Substitutions in a minibinder against a DUF6575 protein

The target is a DUF6575 domain-containing protein from a Dehalococcoidia bacterium.

Target sequence: MMPVIHGKELPAPLWDDLTLDVVLEYYDGPRLLLQKSSSGQMYLAWWSHEDGPVERWIYLPVSRPRLEEILSGEVASLEALDRPESGHIYLVDIDTKSDSIIRTVRTESSAISDSFKPMPGARLRLPMPPEIDDARTEKPTGRSVPTVSTRPTRESTGRISAS

Starting binder sequence: SEREREIKEFERFLKFLIKQLRRAIRRGVKRGKDPEEAEELFEEFAEEMLELFEEYEETLDEELYMEAQIVFLRYQKEVN

Computed backbone of the complex, before any changes:
């Protein structure tokens, strides 16, 4: 049974507007994503929980400087969620069978049980993805391409305590 | 075996990217993209994913995760 969320339910179009920039962590399925809206707003998305075919994801709007702080580990993942730059985070429930959004809730970290968030003090250590805004440049710089984590460390997943 | 598990995990990753491209195609068609052209792009993408899968089966090269994402980004922009 999916835990009830307290917050303002939004129309589902937020999820439909987002494009996938990169899968930052992948361990038995995607765990951390970077996505971007049509307006260029970036979001970090953490896999939080599943119950049957329903997955819950935590979305954090981020500026590029904040993204750098989070990926480098300068700011802990939970700290970023507790003090979002925009003042809000979002929970998105997705039915994985129909690939459709069930609900989007604008909320705050305190409304989410600790077992469904990154561990306190857990820090990422991931390279910054390359700039993707202009794919027509077509010349990747090479060595700065983001790395997909296929083997979680306790600190990099932020959810290790649950399993 | 560990090799079989790694190959399965890569296969799941490619299937995830395929699903993400389907989402991008649905958005593009909703915005007026030609459905037949979008299907052709999807088929081309699926062929590239199969090629990467076969290469991963032979090499277990972890850099193929990144290569798959680069290919995905190219197709996502094409259908957007």

Nothing here is measured in a laboratory: every structure and every effect on binding is a computational prediction.

1. Binder Gln20, in helix 1, rests against target Leu20. Would Q20M leave predicted binding unaffected? No, it rises, and this variant becomes the incumbent, the best design so far. Methionine keeps the Leu20 contact and also reaches target Trp15. A flexible, nonpolar side chain probably suits these two hydrophobic residues better than an amide does.

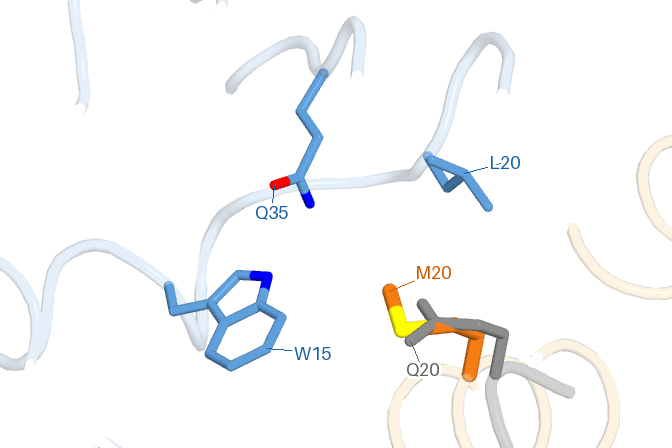
Q20M near target Trp15, Leu20 and Gln35, with the old side chain gray, the new one orange and target residues blue. These views use one predicted model apiece and draw its polar contacts as dashes; the description keeps to bonds found in a majority of the models.

2. Binder Glu9 hydrogen-bonds to target Tyr26 and the Asp28 backbone. In helix 3, Met66 lies against target Val145 through Thr147, and Gln69 bonds to the target's Val23 backbone. Does a variant with E9Y, M66N and Q69L outperform the incumbent? No, it is predicted to underperform and is set aside. All three new side chains only graze the target, and the lost hydrogen bonds may explain the decline.

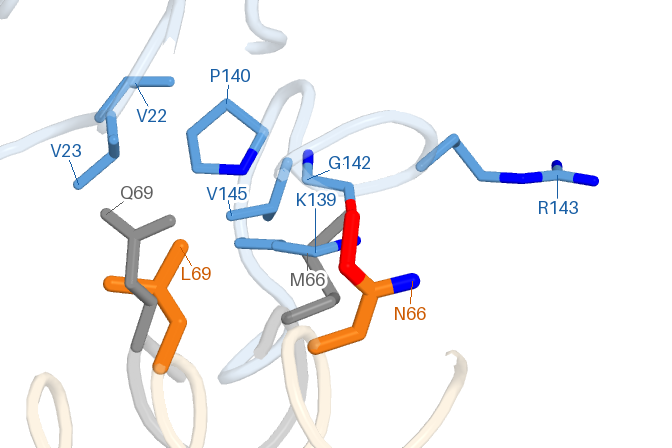
M66N and Q69L near target Val22, Val23 and Val145.

3. In helix 3, binder Leu73 sits against target Asp21 and Ile132, while Lys77 brushes target Arg136. Is the pairing of L73R and K77R beneficial, detrimental or neutral? Beneficial, by prediction, and both are kept. As the binder shifts, Arg73 retains the leucine's contacts, forms a salt bridge with Asp21 and bonds to the backbones of target Asp21 and Pro130. Arg77 pairs with target Asp134. Positive charge seems to suit this acidic patch, though the credit cannot be divided.

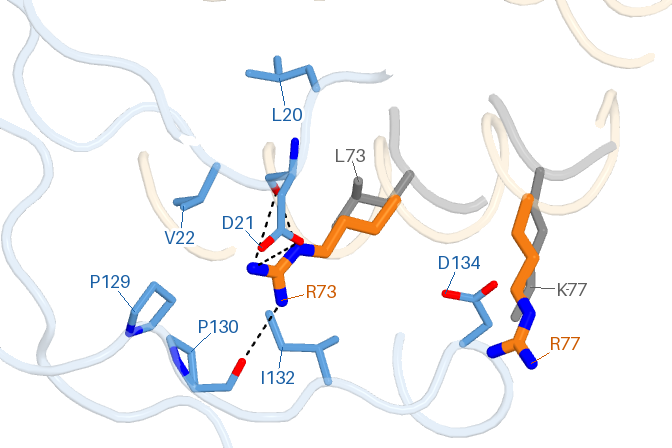
L73R and K77R near target Asp21, Pro130, Ile132 and Asp134.

4. Binder Leu17 grazes target Leu20, Arg27 bonds to the target's Leu18 backbone, and Tyr56, in helix 2, has no lasting target contact. Would L17Q, R27N and Y56L leave binding unchanged? No, predicted binding drops sharply, and the incumbent stands. No reliable binding arrangement emerges, so the cause is unclear. Changing Leu17 or Tyr56 might disturb the packing between the binder's own helices.

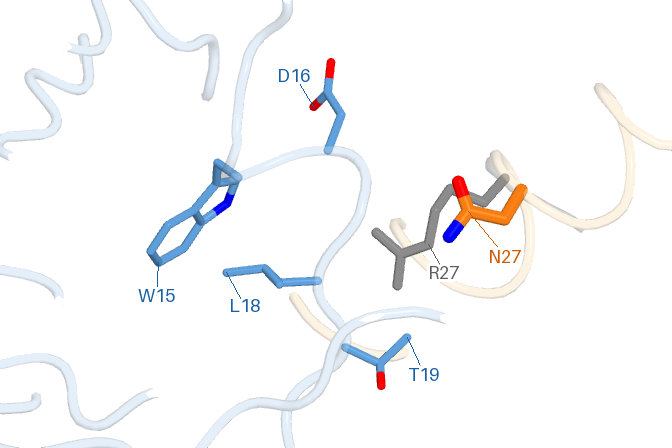
R27N near target Trp15, Asp16, Leu18 and Thr19, with the variant overlaid on the earlier design's pose.

5. Binder Arg23 touches target Trp15 and pairs with Asp99, Met66 meets target Val145, and Phe72 meets target Leu20. Do R23K, M66A and F72Y improve on the incumbent? Yes, in the prediction, and all three carry forward. Lys23 keeps the salt bridge, Ala66 skims target Pro146 and Thr147, and Tyr72 adds a hydrogen bond to the Leu20 backbone. The binder resettles, trading several polar contacts for others, including one between its Lys19 and Asp99. Tyrosine's hydroxyl plausibly helps, but its effect is not isolated.

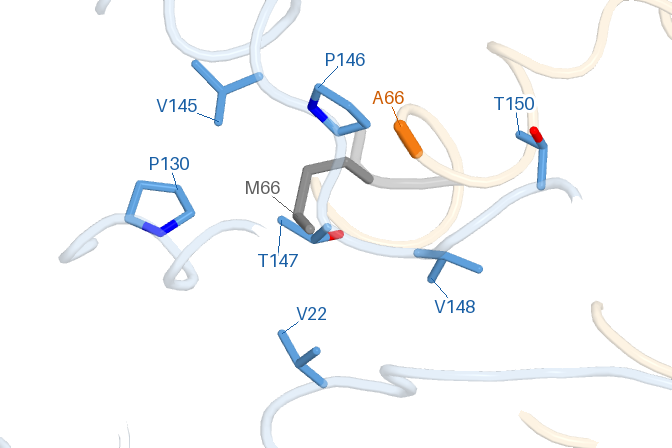
M66A near target Val145, Pro146, Thr147 and Val148.

6. Binder Glu6 has no regular target partner, Phe13 lies against target Val23 and Tyr26, and Lys23 pairs with target Asp99. Do E6D, F13H and K23R together help, harm or do neither? They do great harm to predicted binding and are discarded. His13 touches only Tyr26, and the shifted binder loses Glu9's bond to target Asp28. Arg23 still reaches Asp99 and adds target Glu55, so suspicion falls on the smaller, more polar ring at 13.

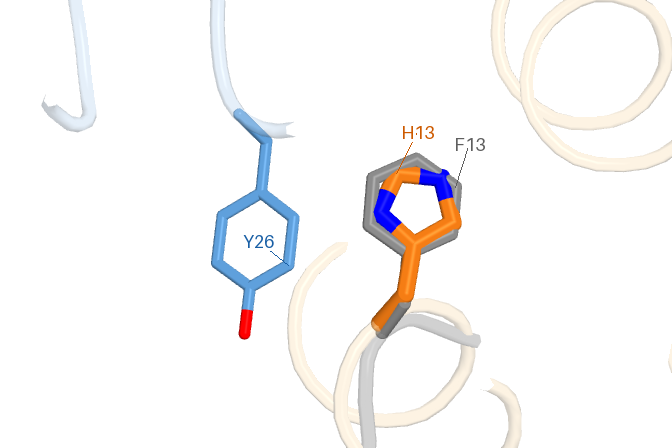
F13H beside target Tyr26, with the old binder overlaid on the new pose.

7. Binder Phe16 nestles against target Val23, Pro30 and Leu33, Leu17 lightly touches target Leu20 and Val23, and Gln76 rests on target Thr19. Would binding be indifferent to F16V, L17M and Q76R? No, it is predicted to fall steeply, and none is kept. The complex cannot be modelled with confidence. Valine may be too short to fill the phenylalanine's hydrophobic site, although either other substitution could contribute.

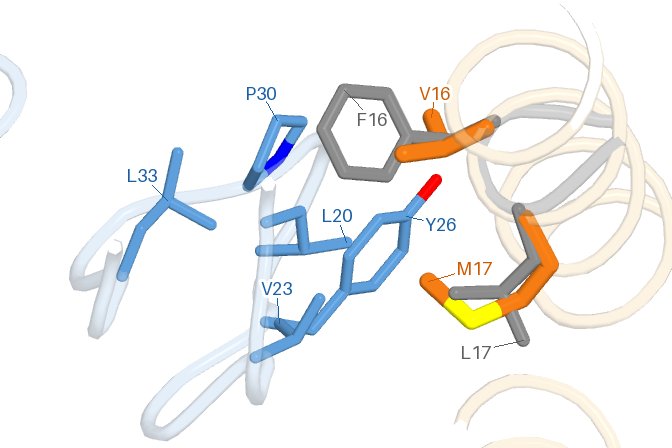
F16V and L17M near target Leu20, Val23, Pro30 and Leu33, with the variant overlaid on the earlier design's pose.

8. Binder Glu9 and Gln69 bond to the target backbone at Asp28 and Val23, respectively, and Tyr65 brushes target Tyr26. Does the combination of E9S, Y65N and Q69I beat the incumbent? No, its predicted binding is far weaker, and the incumbent remains. The binder shifts, Ser9 loses regular contact, and Asn65 and Ile69 make only glancing ones. Isoleucine's side chain cannot hydrogen-bond, and losing the same backbone bonds as in trial 2 may again be costly.

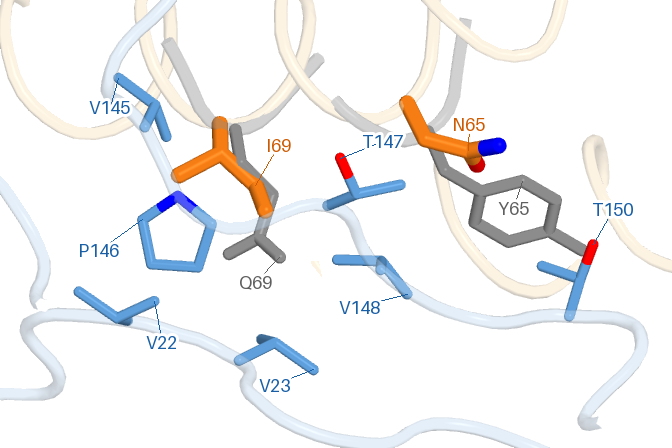
Q69I and Y65N near target Val23, Pro146, Val148 and Thr150.

9. Binder Met20 lies against target Leu20. Is M20K favorable, unfavorable or neutral? Strongly unfavorable in the prediction, so methionine stays. The variant finds no dependable placement on the target. Lysine is also long and flexible, but it probably forces a charge into a hydrophobic contact, which fits the earlier preference for methionine over glutamine.

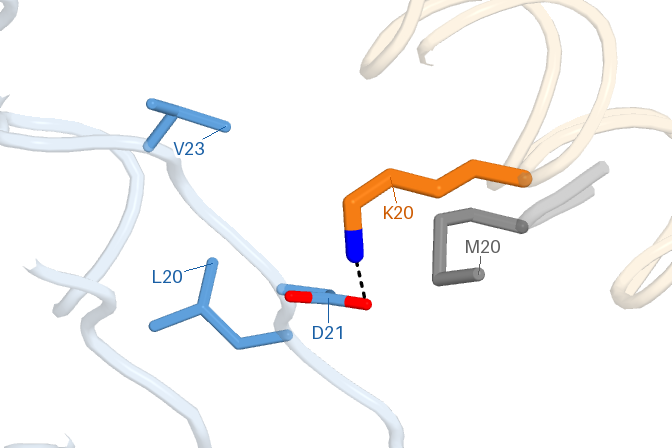
M20K near target Leu20, Asp21 and Val23.

10. Binder Glu6 makes no consistent target contact, Lys19 pairs with target Asp99, and Glu62 grazes target Thr150. Would E6I, K19R and E62Y leave binding as it is? Yes, predicted binding is essentially unaffected, and the incumbent stays. Tyr62 settles against target Val148 and bonds to its backbone, while the shifted binder loses the Asp99 salt bridges from both 19 and 23. Gains and losses may cancel, or these contacts may matter little.

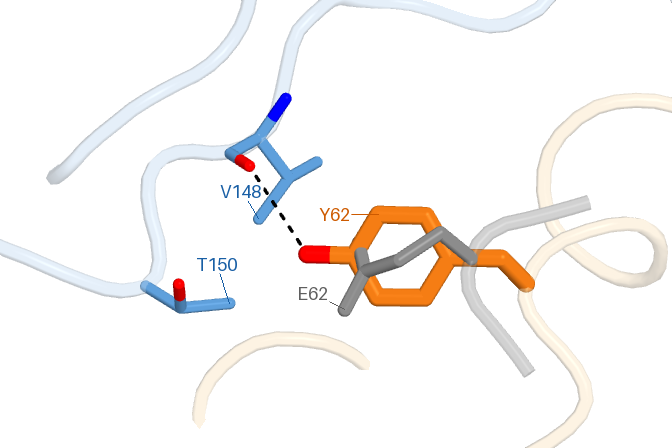
E62Y near target Val148 and Thr150.

11. Binder Glu2 touches target Ser163, Lys19 pairs with target Asp99, and Gln76 meets target Thr19. Do E2R, K19I and Q76E surpass the incumbent? No, predicted performance is on par, and they are not adopted. Arg2 and Ile19 make no lasting contact, Glu76 skims Thr19, and the binder's shift breaks the hydrogen bonds from its Arg27. These polar contacts appear dispensable.

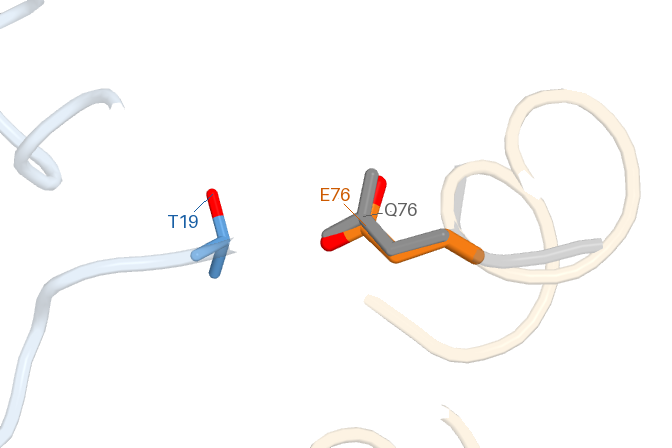
Q76E beside target Thr19, with the old binder overlaid on the new pose.

12. Binder Glu6 has no settled target partner, Gln69 bonds to the target's Val23 backbone, and Arg77 engages target Ile132 and Asp133. Are E6T, Q69N and R77M a gain, a loss or neither? A predicted gain, and this variant becomes the incumbent. With the binder repositioned, Asn69 keeps the backbone bond and fits against target Val22, Pro146 and Val148. Met77 retains Ile132 without a salt bridge, and Thr6 stays out of contact. The shorter amide may fit more snugly, though it is not tested alone.

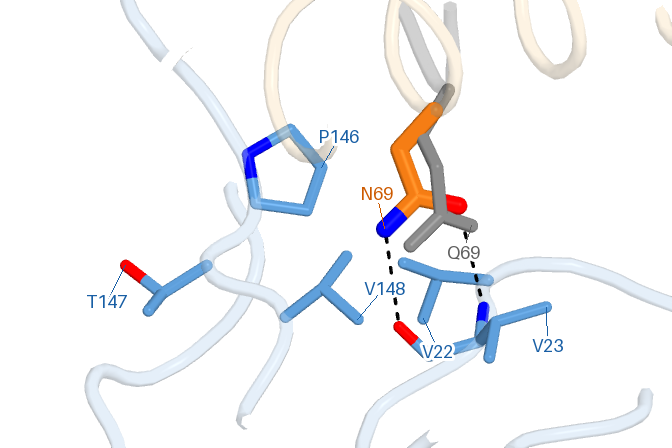
Q69N near target Val22, Val23, Pro146 and Val148.

13. Binder Arg27 hydrogen-bonds to target Asp16, Leu18 and Thr19, and Ala66 skims target Val145 through Val148. Arg73 pairs with target Asp21 and bonds to the Pro130 backbone. Would R27K, A66D and R73Y make no difference? No, predicted binding drops heavily, and they are rejected. No trustworthy complex is obtained. Tyrosine cannot replace the salt bridge, and aspartate brings charge to a largely nonpolar loop, so either could be responsible.

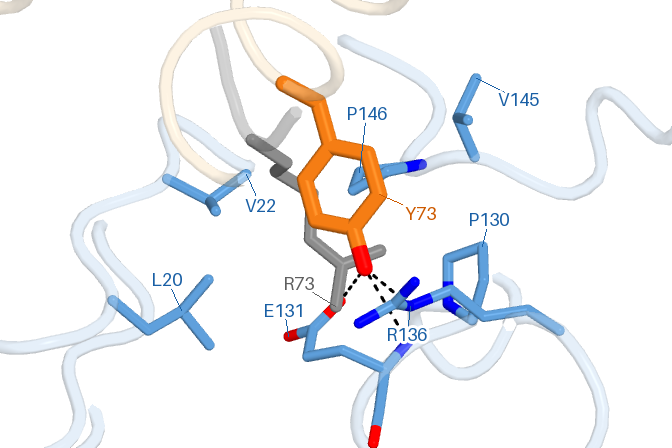
R73Y near target Val22, Pro130, Glu131 and Pro146.

14. Binder Arg27 also lies against target Asp17, alongside its bonds to Asp16, Leu18 and Thr19. Does R27S alone do better than the incumbent? No, the two are predicted to bind about equally, and arginine stays. Serine makes no sustained contact, so the arginine's network evidently adds little, perhaps because water can satisfy the same groups. This points toward the other substitutions in trials 4 and 13.

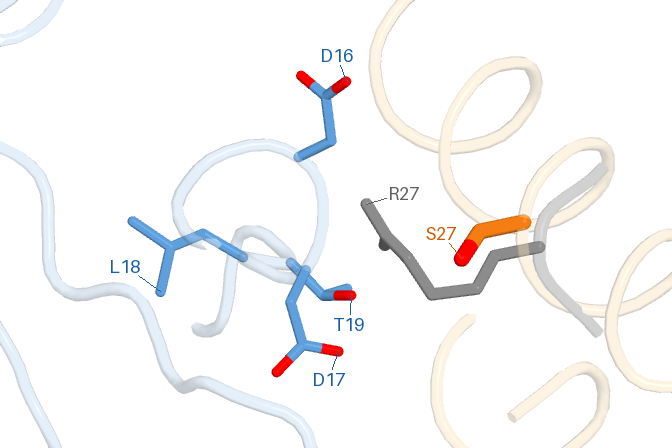
R27S near target Asp16, Asp17, Leu18 and Thr19.

15. Binder Glu9 rests on target Tyr26 and bonds to the Asp28 backbone, despite their like charges. Glu62 brushes target Thr150, and Ala66 the neighboring loop. Are E9S, E62D and A66V beneficial, detrimental or neutral? Detrimental, by prediction, and none is retained. Asp62 still brushes Thr150 and Val66 meets target Thr147, but Ser9 only grazes Tyr26. Serine is probably too short to hold the backbone bond, though the bulkier valine could also contribute.

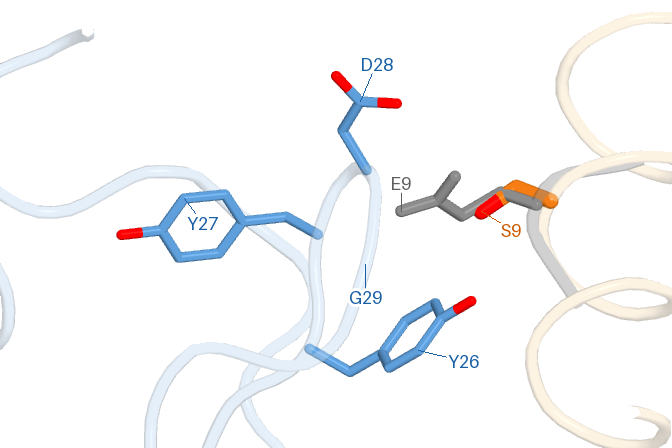
E9S near target Tyr26, Tyr27, Asp28 and Gly29.

16. Binder Glu62 has just a slight contact with target Thr150. Would E62L leave binding unaffected? Yes, the prediction hardly moves, and the incumbent holds. Leucine makes no persistent contact, suggesting that this position lies at the rim of the interface, where neither charge nor hydrophobicity matters much.

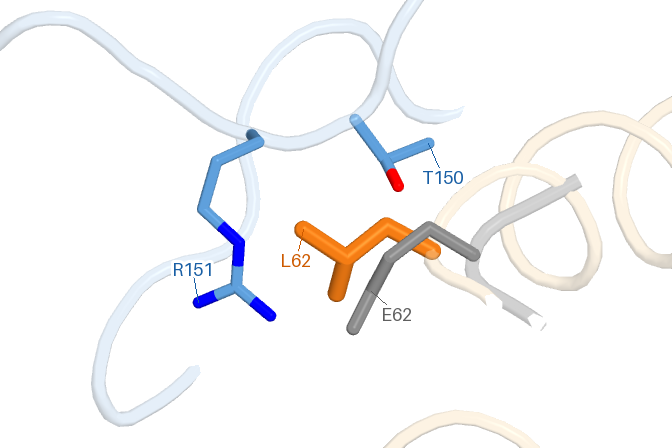
E62L near target Thr150 and Arg151.

17. Binder Lys23 pairs with target Asp99, Tyr72 bonds to the target's Leu20 backbone, and Arg73 engages target Asp21, Pro130, Ile132 and Pro146. Do K23R, Y72L and R73Q outperform the incumbent? No, predicted binding is much poorer, and they are dropped. Arg23 keeps its salt bridge, but Leu72 only brushes Asp21 and Gln73 meets just target Val22. The binder moves, and its Met20 leaves Leu20. Losing the helix 3 anchors is the likely cause.

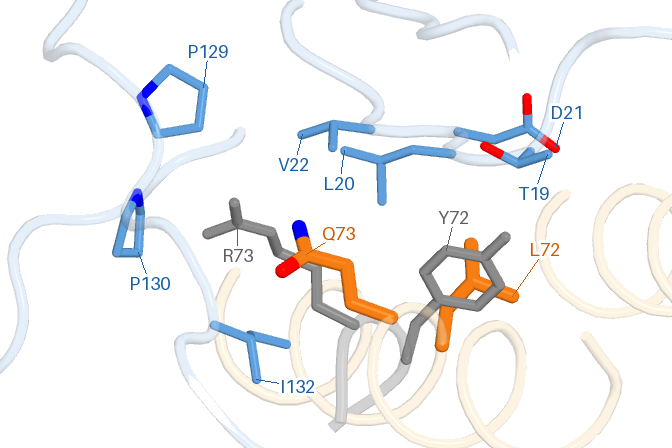
R73Q and Y72L near target Leu20, Asp21, Val22, Pro130 and Ile132.

The best design overall comes from trial 12. It carries E6T, Q20M, R23K, M66A, Q69N, F72Y, L73R and K77M relative to the start, and is predicted to bind far better, with a confidently modelled interface.

Final binder sequence: SERERTIKEFERFLKFLIKMLRKAIRRGVKRGKDPEEAEELFEEFAEEMLELFEEYEETLDEELYAEANIVYRRYQMEVN

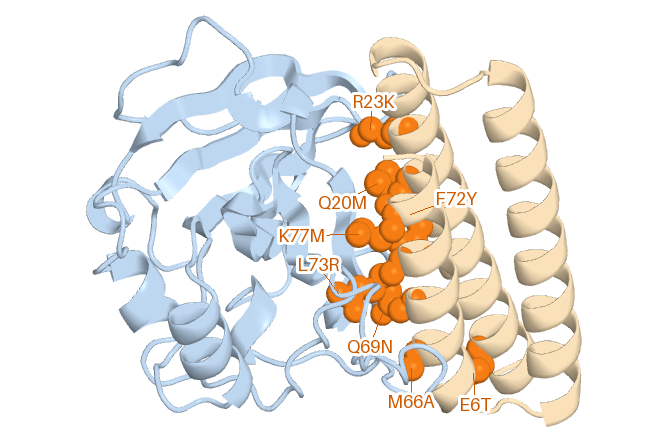
The final complex, with the target pale blue, the binder pale orange and side chains that differ from the start as orange spheres.

What does this target want from a binder? On helix 1, the predictions favor a hydrophobic face: Phe13 against target Val23, Tyr26 and Val148, Phe16 against target Val23, Pro30 and Leu33, and Met20 against target Leu20. Glu9 appears useful for reaching the target's Asp28 backbone. On helix 3, they favor side chains that combine packing with polar bonds: Asn69 to the target's Val23 backbone, Tyr72 to its Leu20 backbone, and Arg73 to its Asp21 and Pro130. Alanine suffices at binder position 66, and methionine at 77 covers target Ile132.

Binder positions 2, 6, 19, 27 and 62 look tolerant, however attractive some of their contacts appear. The predictions argue most directly against lysine at 20. Less certainly, because these substitutions come in groups, they disfavor shrinking the rings at 13 and 16, replacing Glu9 or Leu17, putting a purely nonpolar side chain at 69, and giving up Tyr72 or Arg73.